A phenylalanine on a strand of the target, a DUF3303 domain-containing protein from Methanosarcinales, lies at the heart of this binding site, next to the largely nonpolar face of a helix. The design set against it is an 86-residue helical minibinder. All structures and binding changes here are computational predictions, not experimental observations.

Target sequence: MLYLLEVTYPPENRDEIMKRRMDWEFPEGVAVHERLLVIGQHKMVVIADVPDVKALIEMTGPYTDLAVINFSPVARWEDVKEDVKKEIGV

Starting binder: QSAADYLEEYFGGYKELLEKVLAKAGYTFNEAAQLIEAAAAMGQGEELHEFLLDVIEDNSGDVTEEQRSEIKKRLTAAMKEFFASQ

Structure prediction before any mutation:
């Protein structure tokens, strides 16, 4: 399932978050599409296909003590466009 | 109704206690609710339920045995009703 992971951290945790990010490896079965740092905010973004809840938990584990984590199921526009078109009658 | 709504309803005055226990494990209330949503979407409700019960057991040393039992009971009820509603 495709997920948008957002890790938001206070400024005092930035250096430790960056250290953990350098050495951290994604769990087996996670297909990572993007790893982004939001310029001008204390936020990291990951877009990945996550195979199960265990993998999702493991992706949050490196940061749980230092950051607030948001993870949302998402869809690529091209994959839902025709269904949306049908729903709104165009 | 979201997983967060079910947790709010079933925990009532125990919500702060749940939040304290989750925070010791590094989770917010919202993060726990989002994991429950993910478990429903992936058909892995039992796996997540067992995980969250272990989180409570491992991070509730400062609460009474009665309080620990109560938050486990309320979590089980909230998750069961949420999954049945999906």
């Amino acid at each position: 399932m495709l997920y948008l992971l957002e890790v938001t951290y206070p400024p005092e945790n930035r250096d430790e978050i960056m250290k953990r990010r350098m050495d951290w490896e994604f769990p087996e079965g996670v297909a990572v599409h993007e790893r982004l740092l939001v310029i001008g905010q204390h936020k990291m973004v990951v877009i990945a296909d996550v195979p199960d809840v265990k993998a999702l938990i493991e992706m949050t584990g490196p940061y749980t003590d230092l950051a607030v984590i948001n993870f949302s199921p998402v869809a690529r526009w091209e994959d839902v466009k025709e269904d949306v078109k049908k729903e709104i009658g165009v | 109704q979201s997983a967060a709504d079910y947790l709010e309803e079933y925990f009532g005055g125990y919500k702060e206690l749940l939040e304290k226990v989750l925070a010791k494990a590094g989770y917010t209330f919202n993060e726990a609710a989002q994991l429950i949503e993910a478990a429903a979407a992936m058909g892995q409700g039992e796996e997540l339920h067992e995980f969250l019960l272990d989180v409570i057991e491992d991070n509730s040393g400062d609460v009474t045995e009665e309080q620990r039992s109560e938050i486990k009971k309320r979590l089980t009820a909230a998750m069961k009703e949420f999954f049945a509603s999906q």

That phenylalanine is F71, and it shares its strand with I69 and N70. The neighboring target helix presents V53, L56, I57, T60, G61 and T64, while M1, Y3 and D52 lie toward one end of the site. The binder meets this surface mainly with its third helix and part of its fourth. Each round changes the parent sequence, the best design so far, and is judged against it. Changed residues are always the binder's, and the partners they contact are the target's.

What does A39K+M42S do, when A39 only grazes the target's V53 and M42 rests against M1, Y3, D52 and V53? The pair is predicted to weaken binding sharply, and no reliable bound structure emerges. Serine is probably too short to cover methionine's patch, and lysine may crowd V53, but their effects cannot be separated.

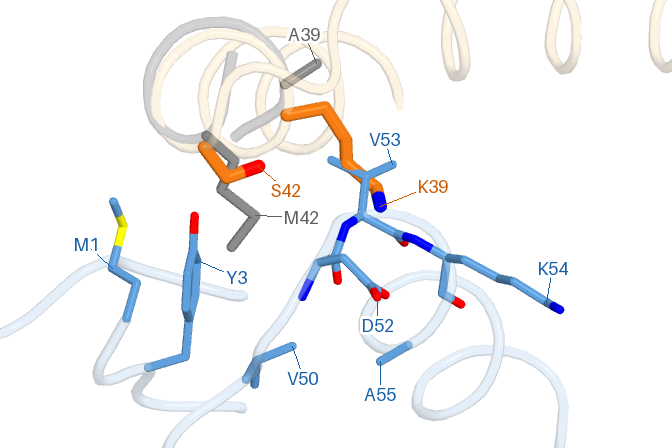
M42S and A39K, laid onto the parent's pose near M1, Y3, D52 and V53, with old side chains in gray, new ones in orange and target residues in blue. The close-ups each come from a single predicted structure, whose polar contacts are dashed; the description keeps to bonds found in a majority of the models.

How does A39E+Q44R fare? Q44, in the fourth helix, lies against the target's D52 and V53 and hydrogen bonds to the V53 backbone. Predicted affinity falls steeply, leaving the binder's placement uncertain. Arginine might seem a natural partner for D52, but it may not reproduce glutamine's backbone bond. Glutamate beside nonpolar V53 could also be costly.

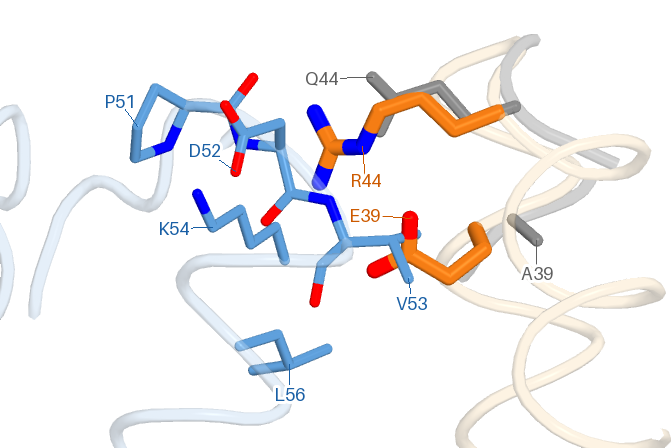
Q44R and A39E, laid onto the parent's pose near the target's D52, V53 and K54.

What about A39T+A41L, which enlarges the alanine near V53 and another that touches the target's M1? This is predicted to weaken binding greatly, with no dependable complex to inspect. Either change could be responsible, although the alanine at 39 has now been replaced in each losing variant, hinting that space there is tight.

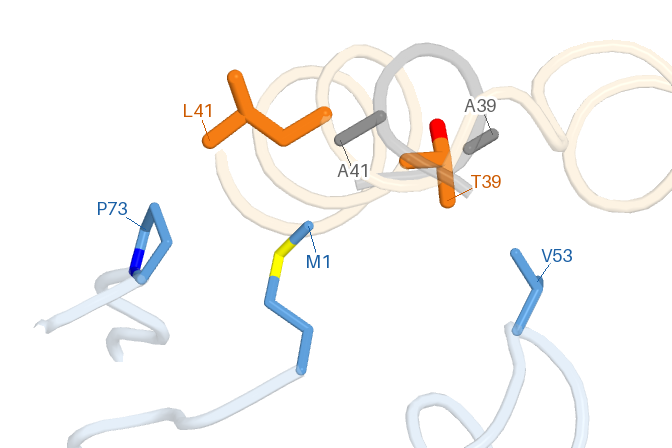
A41L and A39T near the target's M1, V53 and P73.

What follows from Q34I alone? Q34 lies against the target's N70 and F71 and hydrogen bonds to the F71 backbone. Predicted affinity drops a long way, and the binder finds no convincing position. Isoleucine offers nonpolar surface but no side-chain hydrogen bond, so this strand probably needs a polar partner that can reach its backbone.

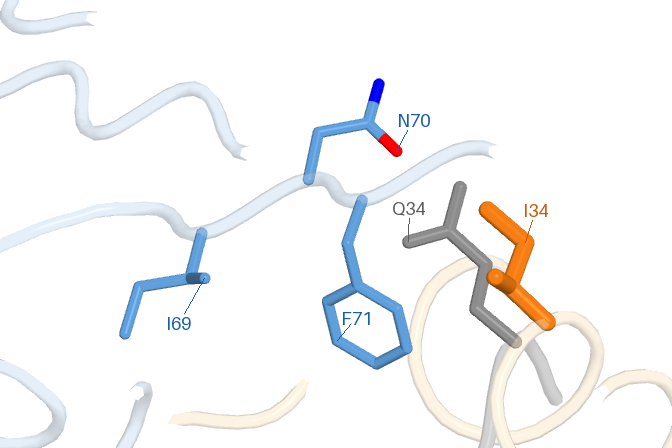
Q34I beside the target's I69, N70 and F71.

Where does A25Y+G26Y+Q34T+M42D lead? A25 and G26, at the end of the second helix and in the following loop, skim the target's T64, while Q34 holds the strand and M42 covers the patch around Y3. The set is predicted to weaken binding severely and yields no trustworthy pose. Threonine may fall short of the strand, and aspartate would bring negative charge near D52, though the added tyrosines could matter too.

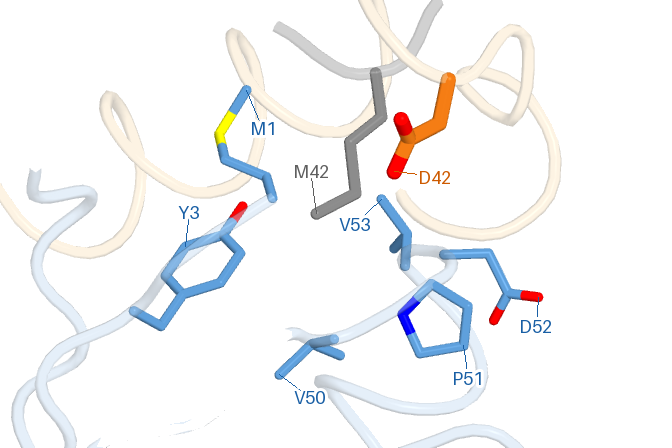
M42D among the target's M1, Y3, D52 and V53.

And E31D+L35E+Q44E+F51L? E31 touches the target's I69 and bonds to its backbone, L35 nestles against L56, I57 and F71, Q44 bonds to the V53 backbone, and F51 leans on I57. Predicted affinity falls heavily, and the docking is unresolved. No single change can be blamed, but burying a charge at 35 is likely expensive, and glutamate at 44 lacks glutamine's hydrogen-bond donor.

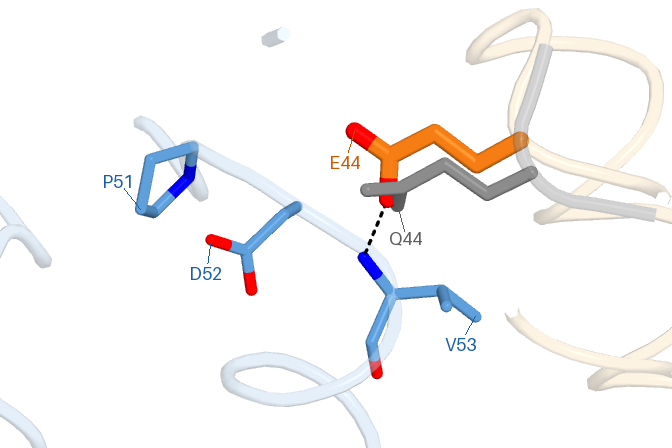
Q44E beside the target's P51, D52 and V53.

What happens with Y27K, where the loop tyrosine makes only glancing contact with the target's I57, T60 and T64? The change is predicted to strengthen binding and enters the parent sequence. Lysine itself just brushes T60 and T64, while the backbone of binder G26 gains a hydrogen bond to T64 and E31 loses its bond to I69. The loop may settle better with lysine, but these contacts explain the gain only in part.

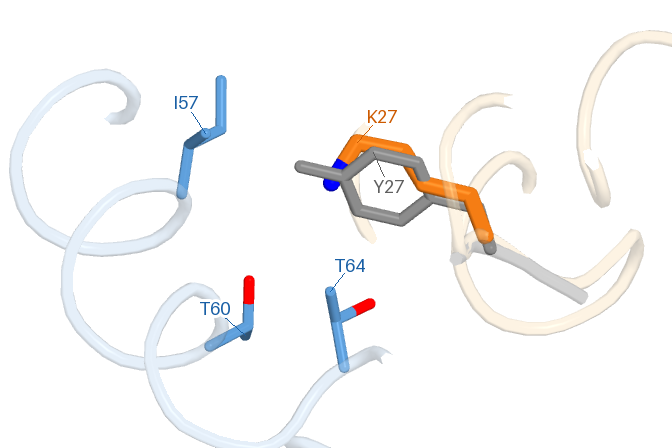
Y27K near the target's I57, T60 and T64.

How does Y14S+E31W compare? Y14, in the second helix, has no lasting target contact, and E31 now rests on F71. Predicted affinity rises, and both changes are kept. W31 spreads across I57, T64 and F71 and hydrogen bonds to T60. Binder K27 now bonds to the G61 backbone and lies against T64, and Q34 trades a bond to N70 for one to the I69 backbone. Tryptophan's broad ring and NH seem suited to this partly polar surface. S14 stays off the interface, though an indirect contribution is possible.

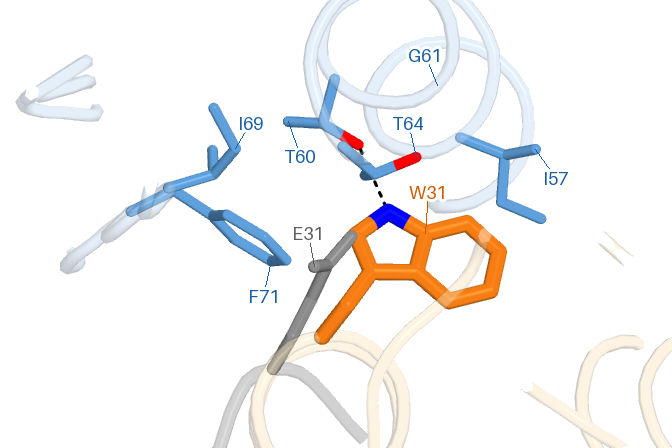
E31W among the target's I57, T60, G61, T64 and F71.

What comes of K27D+Q44R, which replaces the residues bonded to the target backbone at G61 and V53? It is predicted to weaken binding drastically, and no clear binding mode remains. Aspartate cannot donate a hydrogen bond as lysine does, and arginine at 44 has appeared in a losing pair before. Either could account for the loss.

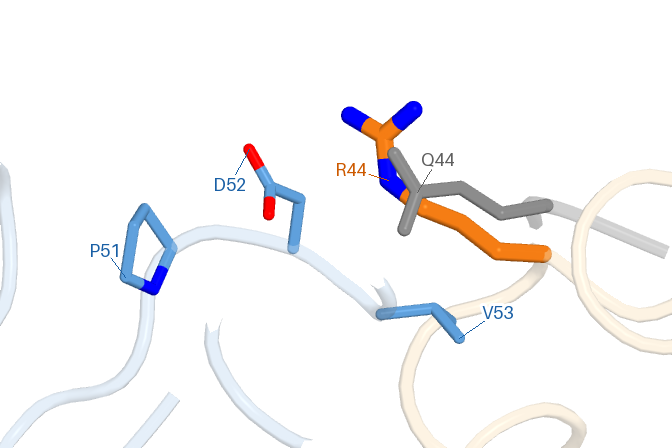
Q44R next to the target's P51, D52 and V53.

What is the effect of F11L+A38S? F11, in the first helix, makes no sustained target contact, and A38 lightly touches Y3, V53 and L56. Predicted affinity rises, so this becomes the parent sequence. S38 meets Y3 and hydrogen bonds to it, W31 extends to G61 and M42 to L56, while Q44 eases off V53. A small hydroxyl plausibly suits the tyrosine without crowding it, although L11, still away from the target, may share the credit.

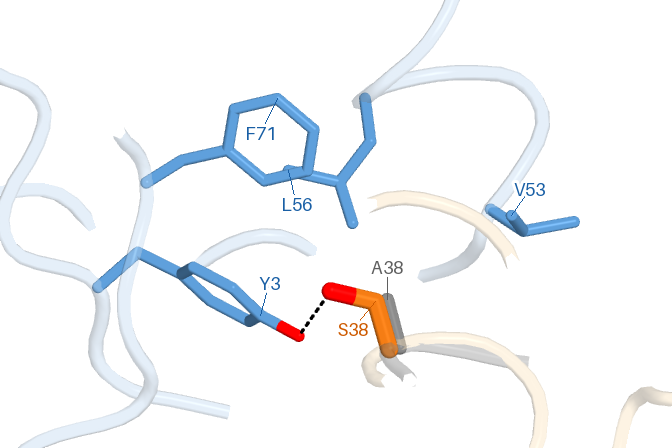
A38S near the target's Y3, V53, L56 and F71.

How about K27E+W31M+Q34Y+E47F? K27 bonds to the target's G61 backbone, W31 spans the helix and F71, Q34 bonds to the backbone of I69 and F71, and E47 sits at the fringe of V53. The combination is predicted to weaken binding by a wide margin, with no credible complex. It removes the side chains behind several hydrogen bonds at once, a likely cause that cannot be pinned on one position.

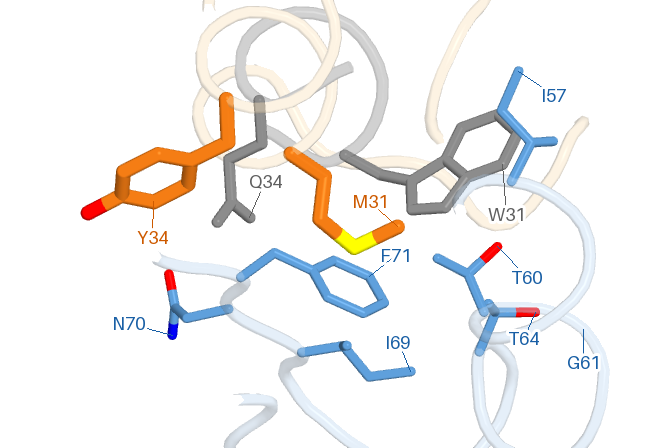
W31M and Q34Y facing the target's I57, T60, T64, I69 and F71.

What does A4E do at a first-helix position with no regular target contact? Predicted affinity is essentially unchanged, and the parent sequence stands. E4 also stays clear of the target, which probably explains the indifference, and Q44's renewed contact with V53 brings no evident benefit.

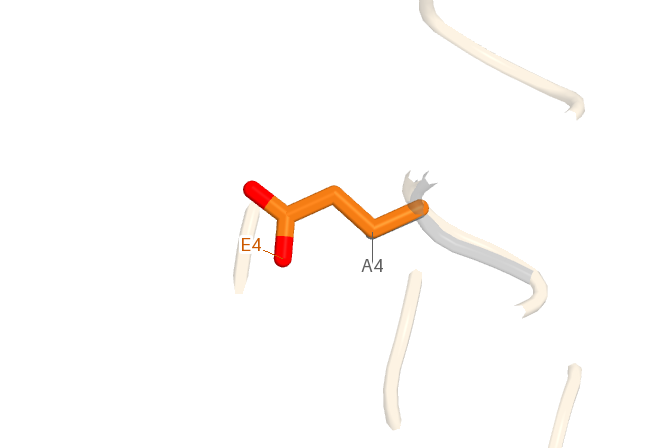
A4E, with no target residue close enough to be drawn.

What results from K27Y+S38L+A39T+M42L? K27 and S38 hydrogen bond to the target's G61 and Y3, A39 grazes V53, and M42 reaches M1, Y3, V50, D52, V53 and L56. Predicted affinity plunges, and the bound arrangement is uncertain. Leucine at 38 gives up the hydroxyl and adds bulk, while branched leucine at 42 may not follow methionine's path. The changes at 27 and 39 are suspects as well.

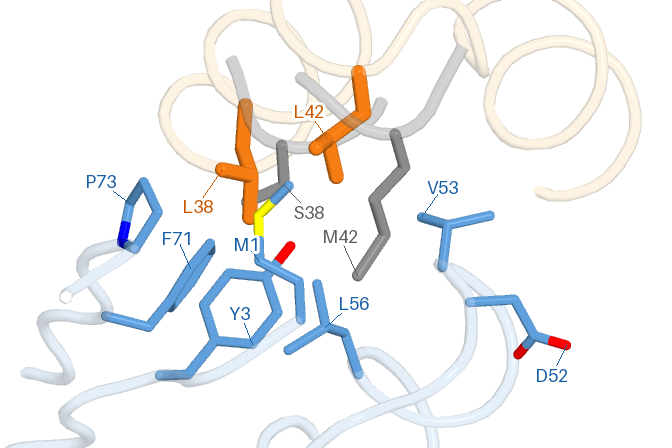
M42L and S38L near the target's M1, Y3, V53 and L56.

And L53M, at a leucine in the binder's fourth helix that keeps no steady hold on the target? Predicted affinity stays about level, and the change is not kept. Methionine makes no lasting contact either, and one nonpolar side chain presumably stands in for the other.

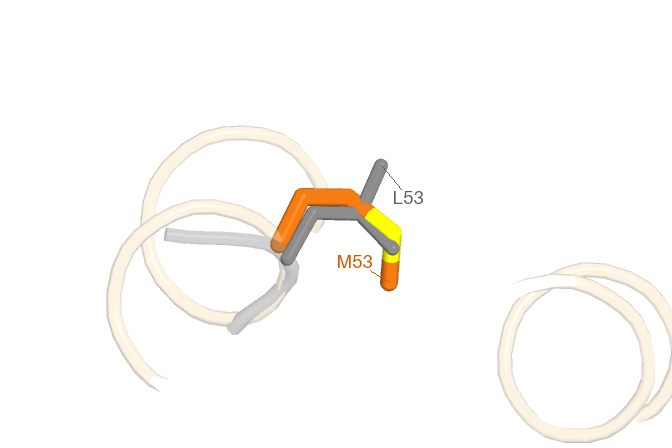
L53M, with no target residue within drawing range.

Where does N30M+Q34S leave the design? N30, in the third helix, only skims the target's I69 and N70, whereas Q34 bonds to that strand's backbone and rests on F71. The pair is predicted to weaken binding markedly, without a well-defined pose. Serine is polar but probably too short to replace glutamine, consistent with the other losses involving 34. Methionine's share is unknown.

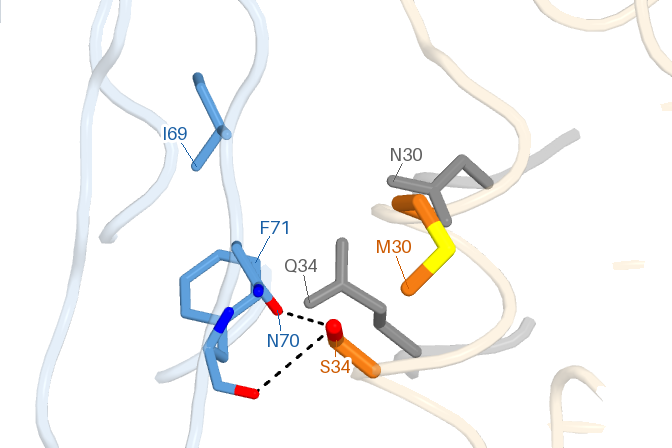
Q34S and N30M along the target's I69, N70 and F71.

What does N30Q+A41L+D62A+S69E bring? N30 is at the margin of the target strand and A41 touches M1, while binder D62 and S69, in the fourth and fifth helices, have no stable target contact. The set is predicted to strengthen binding, and all of it is carried forward. Q30 hydrogen bonds to the target's I69 backbone and to N70, L41 covers P73 as well as M1, and Q44 regains V53. Glutamine's extra reach and leucine's larger surface are plausible contributors, though neither is isolated. Leucine is evidently tolerated at 41 here, which points suspicion for the A39T+A41L loss toward threonine.

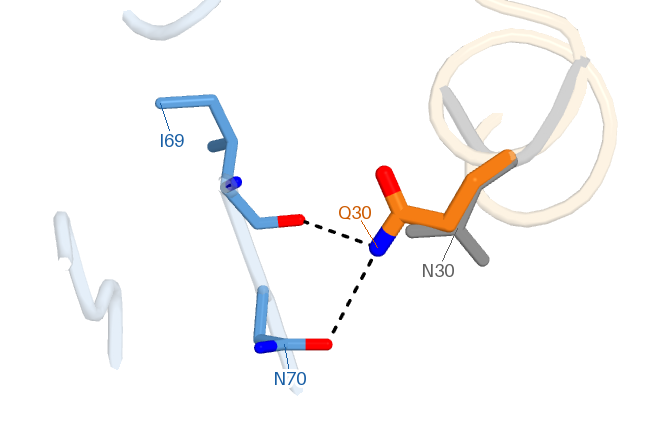
N30Q beside the target's I69 and N70.

What happens with K27L, given that lysine lies against the target's T64 and bonds to the G61 backbone? Predicted affinity falls sharply, and the parent sequence is retained. Leucine still touches T64, but the hydrogen bond is gone. Nonpolar contact alone seems insufficient, and lysine's long, flexible chain and charged tip may be what the other residues tried here lack.

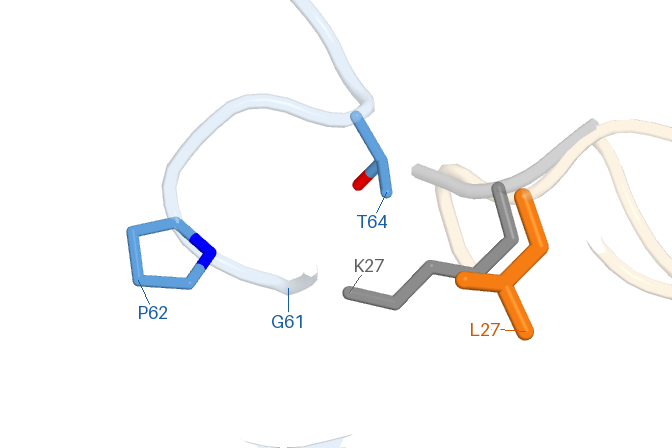
K27L near the target's G61, P62 and T64.

The best design overall carries F11L+Y14S+Y27K+N30Q+E31W+A38S+A41L+D62A+S69E. It is predicted to bind far more strongly than the starting design, and its interface is modelled with confidence.

Final binder: QSAADYLEEYLGGSKELLEKVLAKAGKTFQWAAQLIESAALMGQGEELHEFLLDVIEDNSGAVTEEQREEIKKRLTAAMKEFFASQ

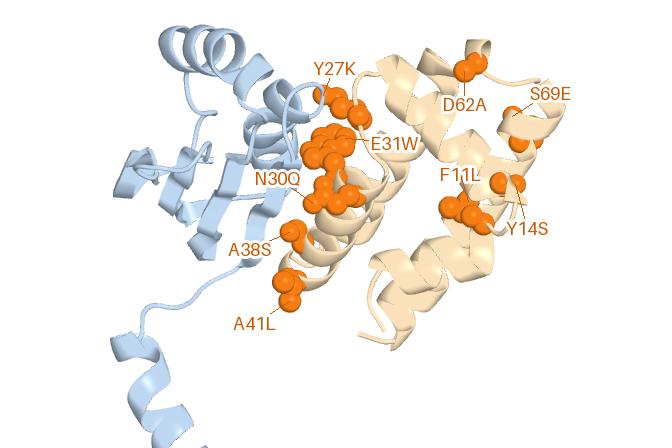
The whole final complex, with the target in pale blue, the binder in pale orange and side chains that differ from the start as orange spheres.

For this target, the predictions favor a nonpolar center edged with hydrogen bonds, many of them to the target's backbone. At the center, binder W31, L35 and F51 cover the target's I57, with W31 and L35 also meeting F71 and tryptophan bonding to T60. Along the I69 to F71 strand, they favor long, neutral amides, Q30 and Q34. Near G61 and T64 they favor lysine at 27, beside the backbone bond from G26. Toward M1 and Y3, the preferred binder has a small hydroxyl at 38, alanine at 39, leucine at 41, flexible methionine at 42 and glutamine at 44 for the V53 backbone.

The clearest things to avoid, each predicted to weaken binding sharply on its own, are isoleucine at 34 and leucine at 27. Evidence from combined changes also argues against acidic residues at 27, 35 or 42, charge at 44, larger side chains at 39, and shorter or aromatic replacements at 34. Single changes away from the interface, at binder positions 4 and 53, leave predicted affinity much as it was.